Designing a nanobody against Jg2784

The target is the Jg2784 protein from Ditrysia, possibly just one domain of it.

Target sequence: MWRRTAQAELFRQWQGRLEAPSAGQRTIEAIRPVLQQWVKRKHGTLTFHLAQVLSGHGCFGRYLFKVAGREPTEVCHECGCATDTAQHTLADCPKWAESRKALVATVGQDLSLPAVVRAMVGSDRSWEAVVSFCEDVMVQKELAERLREDDVDSNPLRRRRVGRRQLAHNRRLPP

Starting nanobody, numbered sequentially along the chain like the target: DVQLVESGGGLVQPGGSLRLSCAASESSISDYFMAWYRQGPGEQRELVAVIDPGGSTGYADSVKGRFTISRDNAKNMVYLLMSNLRPEDTAVYYCNRLGDGPWGQGTQVTVSS

A model of the two together, with the target as the first chain:
Amino acid sequence: MWRRTAQAELFRQWQGRLEAPSAGQRTIEAIRPVLQQWVKRKHGTLTFHLAQVLSGHGCFGRYLFKVAGREPTEVCHECGCATDTAQHTLADCPKWAESRKALVATVGQDLSLPAVVRAMVGSDRSWEAVVSFCEDVMVQKELAERLREDDVDSNPLRRRRVGRRQLAHNRRLPP
Amino acid sequence: DVQLVESGGGLVQPGGSLRLSCAASESSISDYFMAWYRQGPGEQRELVAVIDPGGSTGYADSVKGRFTISRDNAKNMVYLLMSNLRPEDTAVYYCNRLGDGPWGQGTQVTVSS
Repeated sequence: MWRRTAQAELFRQWQGRLEAPSAGQRTIEAIRPVLQQWVKRKHGTLTFHLAQVLSGHGCFGRYLFKVAGREPTEVCHECGCATDTAQHTLADCPKWAESRKALVATVGQDLSLPAVVRAMVGSDRSWEAVVSFCEDVMVQKELAERLREDDVDSNPLRRRRVGRRQLAHNRRLPP
Repeated sequence: DVQLVESGGGLVQPGGSLRLSCAASESSISDYFMAWYRQGPGEQRELVAVIDPGGSTGYADSVKGRFTISRDNAKNMVYLLMSNLRPEDTAVYYCNRLGDGPWGQGTQVTVSS
């Protein structure tokens, strides 16, 4: 018993020194209790923005500050919260309160990642509600982040004339 | 501590196909979301495809319909089948546990006429 606990603690300390390593681990911890159901499900498309929300690797202040080095702080530019995480965006940020109403109506009040994952595997309707929320919110966060980096609101045409297959914001987001 | 080694890159003409492989060792990847990222010249690394533990997939718009991610958990492998390749697909390609470092060396794909 104590051997496993000591090994887990040592591993956690090592990972903490290297980067913000919990993103992939947090996703696994949420899915593991329903892993068989996740694997055998017959509904639900995994989308880019869904994957970013589930992992925390996306347009979130914490990720952009700690991992990408693109922001000076972890602050949420939408609401001023000190630490903008995927969980903050999903459950708490008041900017997304209207979008969140539809989510809560479908998946329930508990928007913790484990609870959301359980709801997603439990019904197609819940899965689609989460996907719709992720798409709506993440597209807006990505656009706002790009506008802040350009600091030129009067020049949206410059973004359209860049001529890339994707919007210019893909260049600014970490992998 | 997972070790990821990408291979299968090369020089190919526009419209061609390549199949990339990602061999994982020292840890099982079976329970993890796996992803392919790419980094073009002078660009930041971008996510192009994801696959969950059950085999469900998601793709960036720029590659949807042309790229296929797959996995073989028994062999601890992830693959990226790239077809109808374009010059803008030129990049170093990396696999990863959805951005959870460390990164491998990557494999270079060059699409040039």

Nothing here rests on a binding experiment: every structure and every outcome is a prediction.

1. The first mutant carries S56I, in CDR2 of the nanobody, where the serine donates or accepts a hydrogen bond with the target's loop residue R41. Predicted affinity falls, and the starting design remains the running best. The isoleucine only grazes the target's R41 and L46, and the nanobody shifts on the target. A bulky, β-branched side chain may be hard to fit beside this loop, and it gains little packing in return.

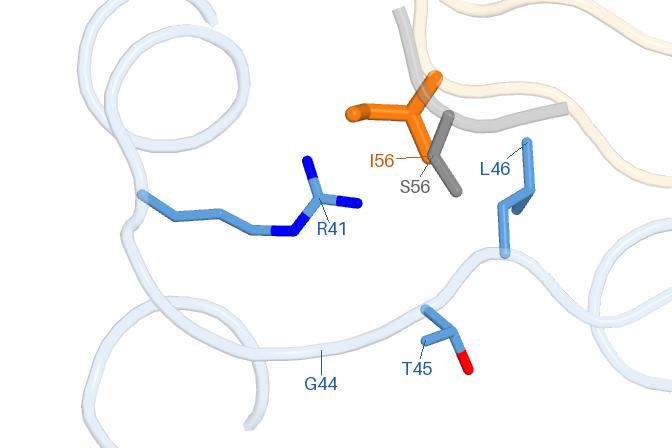
S56I near the target's R41, G44, T45 and L46, with the old side chain in gray, the new one in orange and target residues in blue. Throughout, dashed lines are the polar contacts of just the one model drawn; some don't hold up in repeat predictions, and the text doesn't count them.

2. S56A replaces the same serine, again removing the hydroxyl that bonds to the target's R41. This edit is predicted to be beneficial, and the mutant becomes the running best. Alanine lies lightly against the target's R41 and L46, the pose moves, and the binder's D100 loosens its contact with the target's G24. The hydrogen bond is evidently dispensable. Since alanine and isoleucine both give it up, small size probably explains the difference between them, although no new contact clearly accounts for the gain.

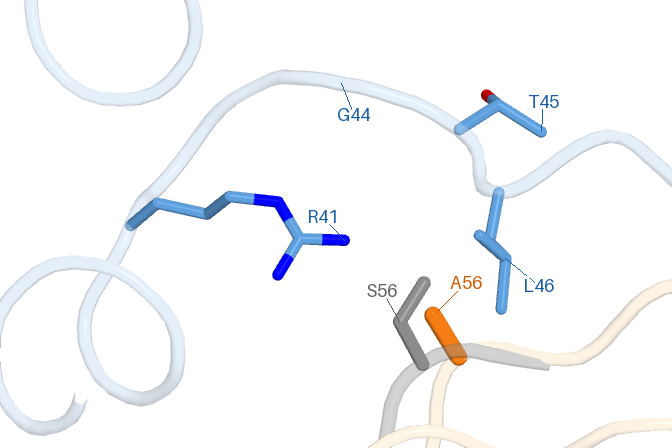
S56A with the target's R41, G44, T45 and L46.

3. Next comes G54V, also in CDR2, at a glycine that just brushes V39 on a target helix. Predicted affinity decreases sharply, so the edit is dropped. Valine does pack against the target's V39, but the nanobody repositions and its P53 loses contact with the target's L35. Branching so close to the backbone may strain this turn, in which case the new hydrophobic contact comes at the expense of the one next door.

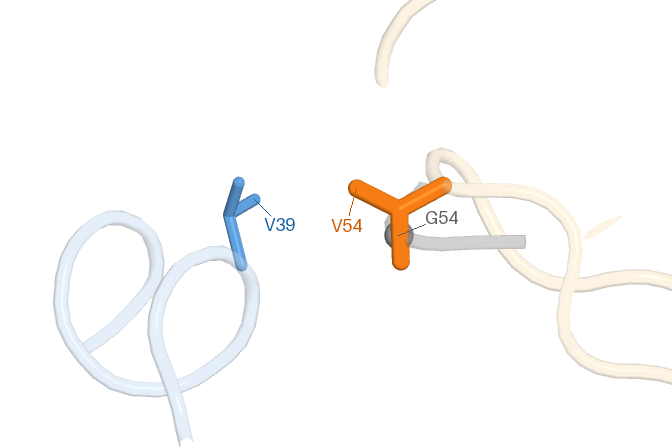
G54V beside the target's V39.

4. D52E lengthens a well-connected CDR2 residue. The aspartate hydrogen-bonds to the target's W38, forms a salt bridge with its R41 and rests against its L46. The edit is predicted to be strongly deleterious and is not kept. The mutant has no reliable modelled binding mode, so its contacts cannot be read. Because the charge is unchanged, geometry is the likely problem: an extra methylene could push the carboxylate past the spot where it meets its partners.

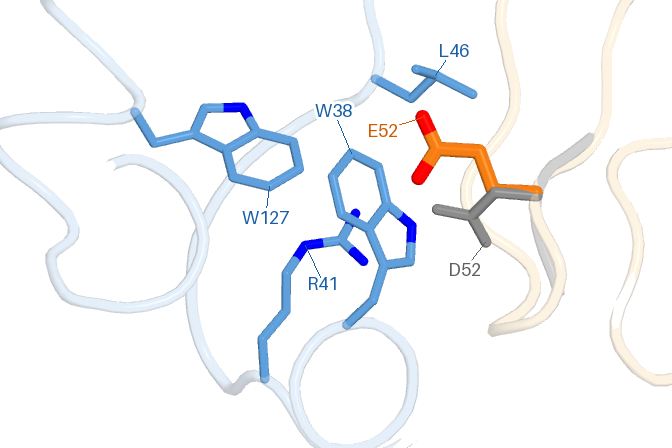
D52E overlaid on the earlier design's pose, with the target's W38, R41, L46 and W127.

5. In CDR1, D31P replaces an aspartate that lies against the target's helical L35. This mutant loses predicted affinity, and the running best stays as it is. Proline makes only glancing contact with the target's R32 and L35, and the pose shifts. Weaker packing may be part of the cost, along with the loss of a polar, charged group and the constraint proline puts on the loop.

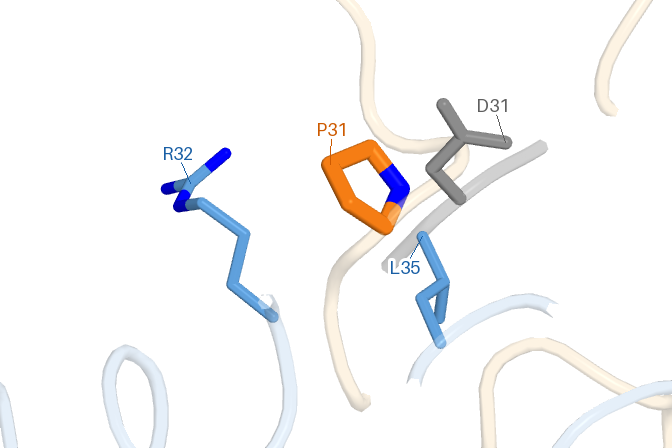
D31P with the target's R32 and L35.

6. G58L puts a large hydrophobic side chain at the far end of CDR2, where the glycine skims the target's L46 and F48. It is predicted to be very harmful and is discarded. The modelled complex is too uncertain to show where the leucine goes. Nonpolar neighbours would seem to suit it, but leucine may reach too far for the space between the two chains.

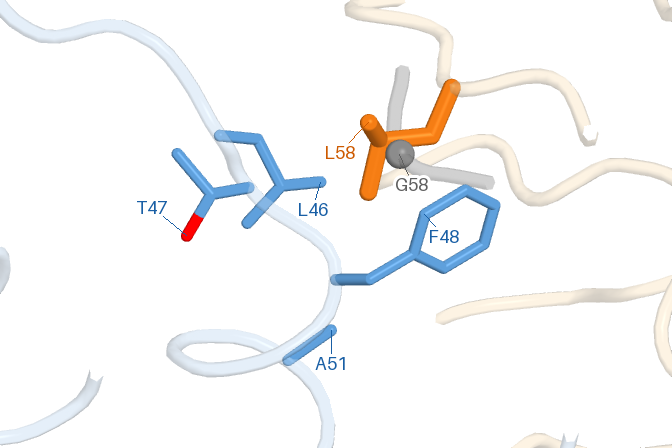
G58L among the target's L46, T47, F48 and A51.

7. F33I changes the CDR1 phenylalanine that sits against a hydrophobic patch formed by the target's I31, W38 and L46. Predicted affinity falls steeply, and the phenylalanine stays. No dependable placement emerges for this mutant. Isoleucine is hydrophobic too, but it is shorter and lacks a flat ring, so it probably cannot span the same patch.

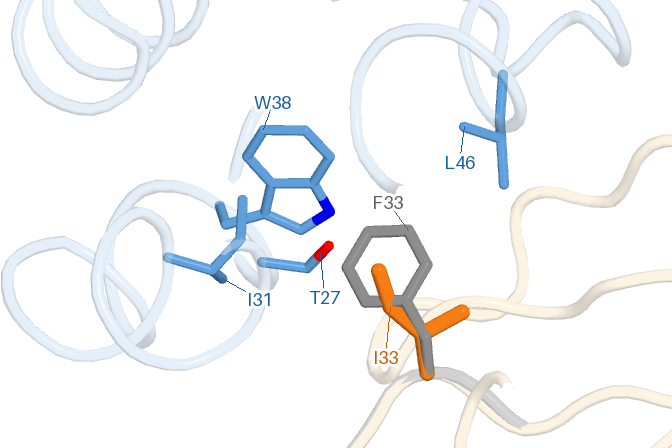
F33I superimposed on the earlier design's pose, with the target's T27, I31, W38 and L46.

8. F33T tries a small polar residue in place of the same ring, against the target's I31, W38 and L46. Here too predicted affinity decreases greatly, and the running best is unchanged. The binding mode is again unclear. Threonine would cover even less of the patch and bring a hydroxyl into largely nonpolar surroundings. Both substitutions fit the idea that this site needs a large, probably aromatic side chain.

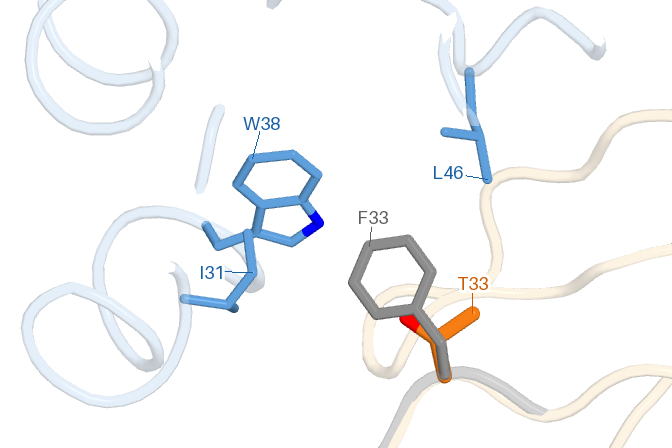
F33T placed on the earlier design's pose, with the target's I31, W38 and L46.

9. Over in CDR3, D100Y replaces an aspartate that makes only faint contact with the target's G24. The edit is predicted to be highly deleterious, so it goes no further. The mutant cannot be placed on the target with any certainty, and such a slight original contact does not explain so large a loss. The aspartate might matter for its charge or for the shape of the short CDR3 loop.

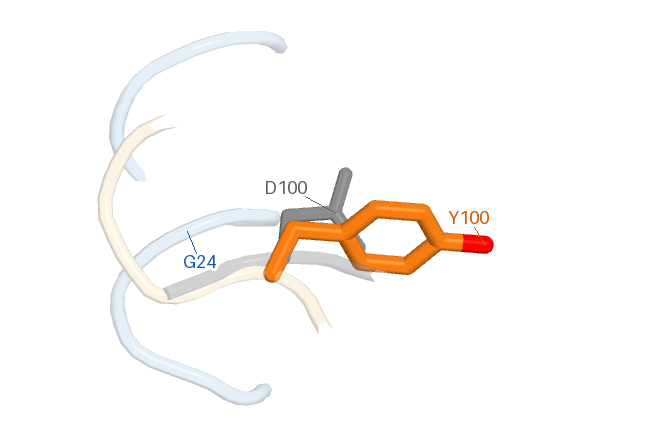
D100Y laid over the earlier design's pose, next to the target's G24.

10. G54K returns to the CDR2 glycine at the edge of the target's V39. Predicted affinity increases, and the running best now carries S56A and G54K. With the pose adjusted, the lysine hydrogen-bonds to the backbone of the target's V39 and R41 and lies along both residues. The target's helix gives way to a loop here, which often leaves backbone carbonyls free to accept bonds from an amino group. Position 54 can therefore hold a side chain, and lysine probably succeeds where valine did not because it is unbranched, flexible and long enough to reach those atoms.

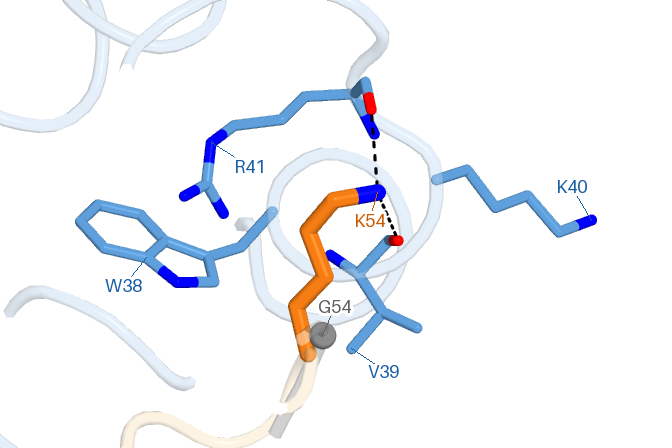
G54K with the target's W38, V39, K40 and R41.

11. With D31L, a hydrophobic residue replaces the CDR1 aspartate that leans on the target's L35. Predicted affinity falls a long way, and the edit is left out. Leucine keeps the contact with the target's L35, but the nanobody shifts and its D52 no longer packs against the target's W38. Matching leucine with leucine is not enough. As both proline and leucine do worse, the aspartate may contribute through its polarity or charge, though no specific polar partner is seen.

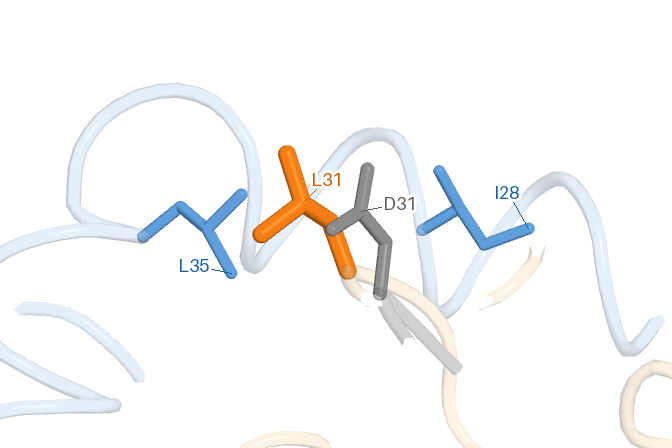
D31L with the target's I28 and L35.

12. D100S swaps in a small, uncharged residue at the CDR3 aspartate, which in the running best lightly touches the target's G24 and Q25. It is predicted to be severely harmful, and the aspartate is retained. The model yields no trustworthy arrangement of the complex. Since serine fares badly just as tyrosine did, bulk alone is an unlikely cause. Both remove the carboxylate, which could support the loop or complement this arginine-rich target, but the contacts do not settle it.

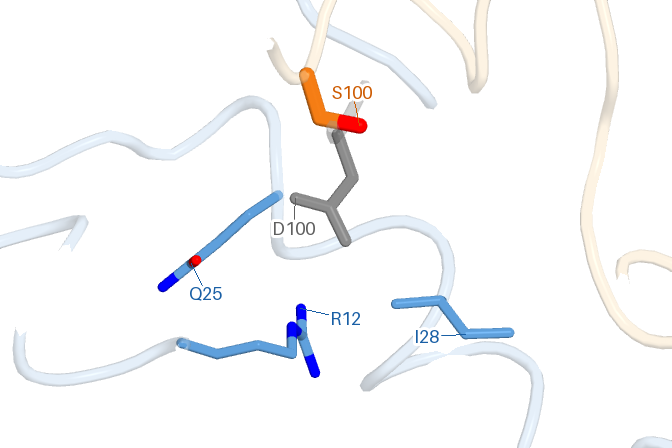
D100S overlaid on the earlier design's pose, with the target's R12, Q25 and I28.

13. G58P revisits the CDR2 glycine that sits just within reach of the target's L46 and F48. This edit is predicted to be helpful and joins S56A and G54K in the running best. Proline nestles against the target's L46, T47 and F48, and the nanobody settles into a different position. Its framework residue E43 gains a salt bridge with the target's R164, and its R45 gains a backbone hydrogen bond to the target's Y63. In exchange, the binder's F33 loses contact with the target's T27, and D52 loses its packing against the target's W38 and its salt bridge with R41. The compact ring probably fills a shallow space that leucine overfills, though the rearranged contacts may also contribute.

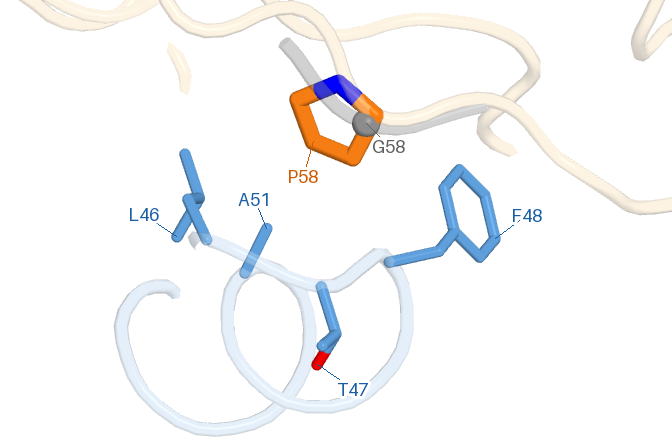
G58P among the target's L46, T47, F48 and A51.

14. F33I is now made on this newer background, where the phenylalanine still covers the target's I31, W38 and L46. Predicted affinity decreases, and the mutant is set aside. This time the contacts can be read, and isoleucine holds on to only W38 of that patch. Elsewhere, the binder's D31, Y32 and Q44 pick up contacts with the target's V39, L35 and V67, respectively. However, the hydrogen bond from the binder's Y37 to the target's H57 disappears, as do E43's salt bridge to the target's R164 and P53's packing on the target's L35. The penalty is milder than before, but it supports the inference that the ring is needed to span the patch.

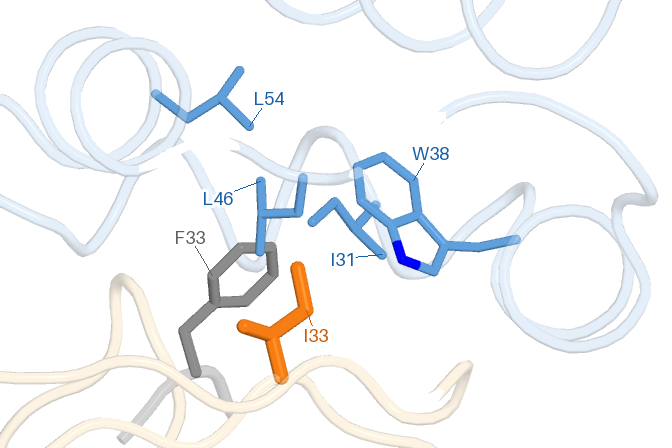
F33I with the target's I31, W38, L46 and L54.

15. P58L exchanges the CDR2 proline, seated against the target's L46, T47 and F48, for leucine. The edit is predicted to be strongly deleterious, so proline stays. As with G58L, no credible bound pose is found. Leucine does poorly whether it replaces glycine or proline, which suggests that the site favors a compact shape over hydrophobic bulk.

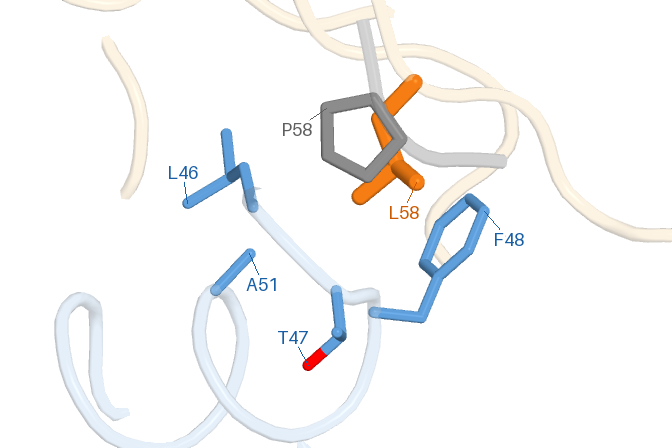
P58L among the target's L46, T47, F48 and A51.

The best design overall is mutant 13, which combines G54K, S56A and G58P. Its predicted affinity is far higher than that of the starting nanobody, and its interface is modelled with confidence.

Final sequence: DVQLVESGGGLVQPGGSLRLSCAASESSISDYFMAWYRQGPGEQRELVAVIDPKGATPYADSVKGRFTISRDNAKNMVYLLMSNLRPEDTAVYYCNRLGDGPWGQGTQVTVSS

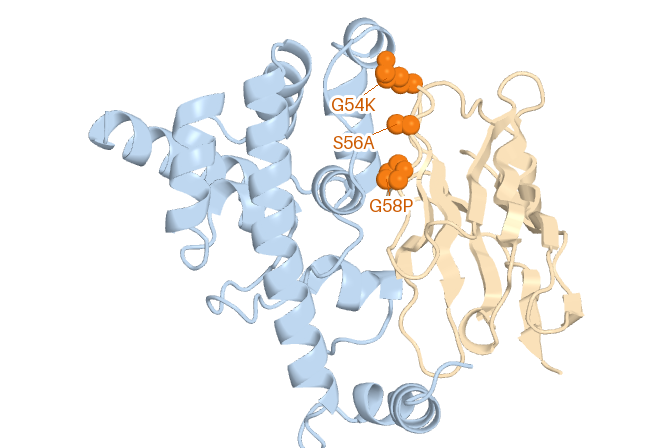
The whole final complex, with the target in pale blue, the binder in pale orange and the side chains that differ from the start as orange spheres.

For this target, the predictions favor an interface carried by CDR1 and CDR2. The binder's position 33 does best with phenylalanine over the target's I31, W38 and L46, and position 52 with a short aspartate that hydrogen-bonds to the target's W38. Around them, the favored choices are a long, flexible hydrogen-bond donor at 54 for the backbone of the target's V39 and R41, a small alanine at 56, and a compact proline at 58 against the target's L46, T47 and F48.

The framework also takes part, with the binder's Y37 on the target's H57, E43 on R164, Q44 on A68 and R70, R45 on Y63, L47 and A60 on F48, and W103 on V67. These positions were not varied, so their preferences are unknown.

The predictions argue against β-branched residues at binder positions 54 and 56, leucine at 58, a longer acid at 52 and a smaller side chain at 33. They also favor keeping the aspartates at 31 and 100, where every replacement tried lowers predicted affinity despite their modest contacts.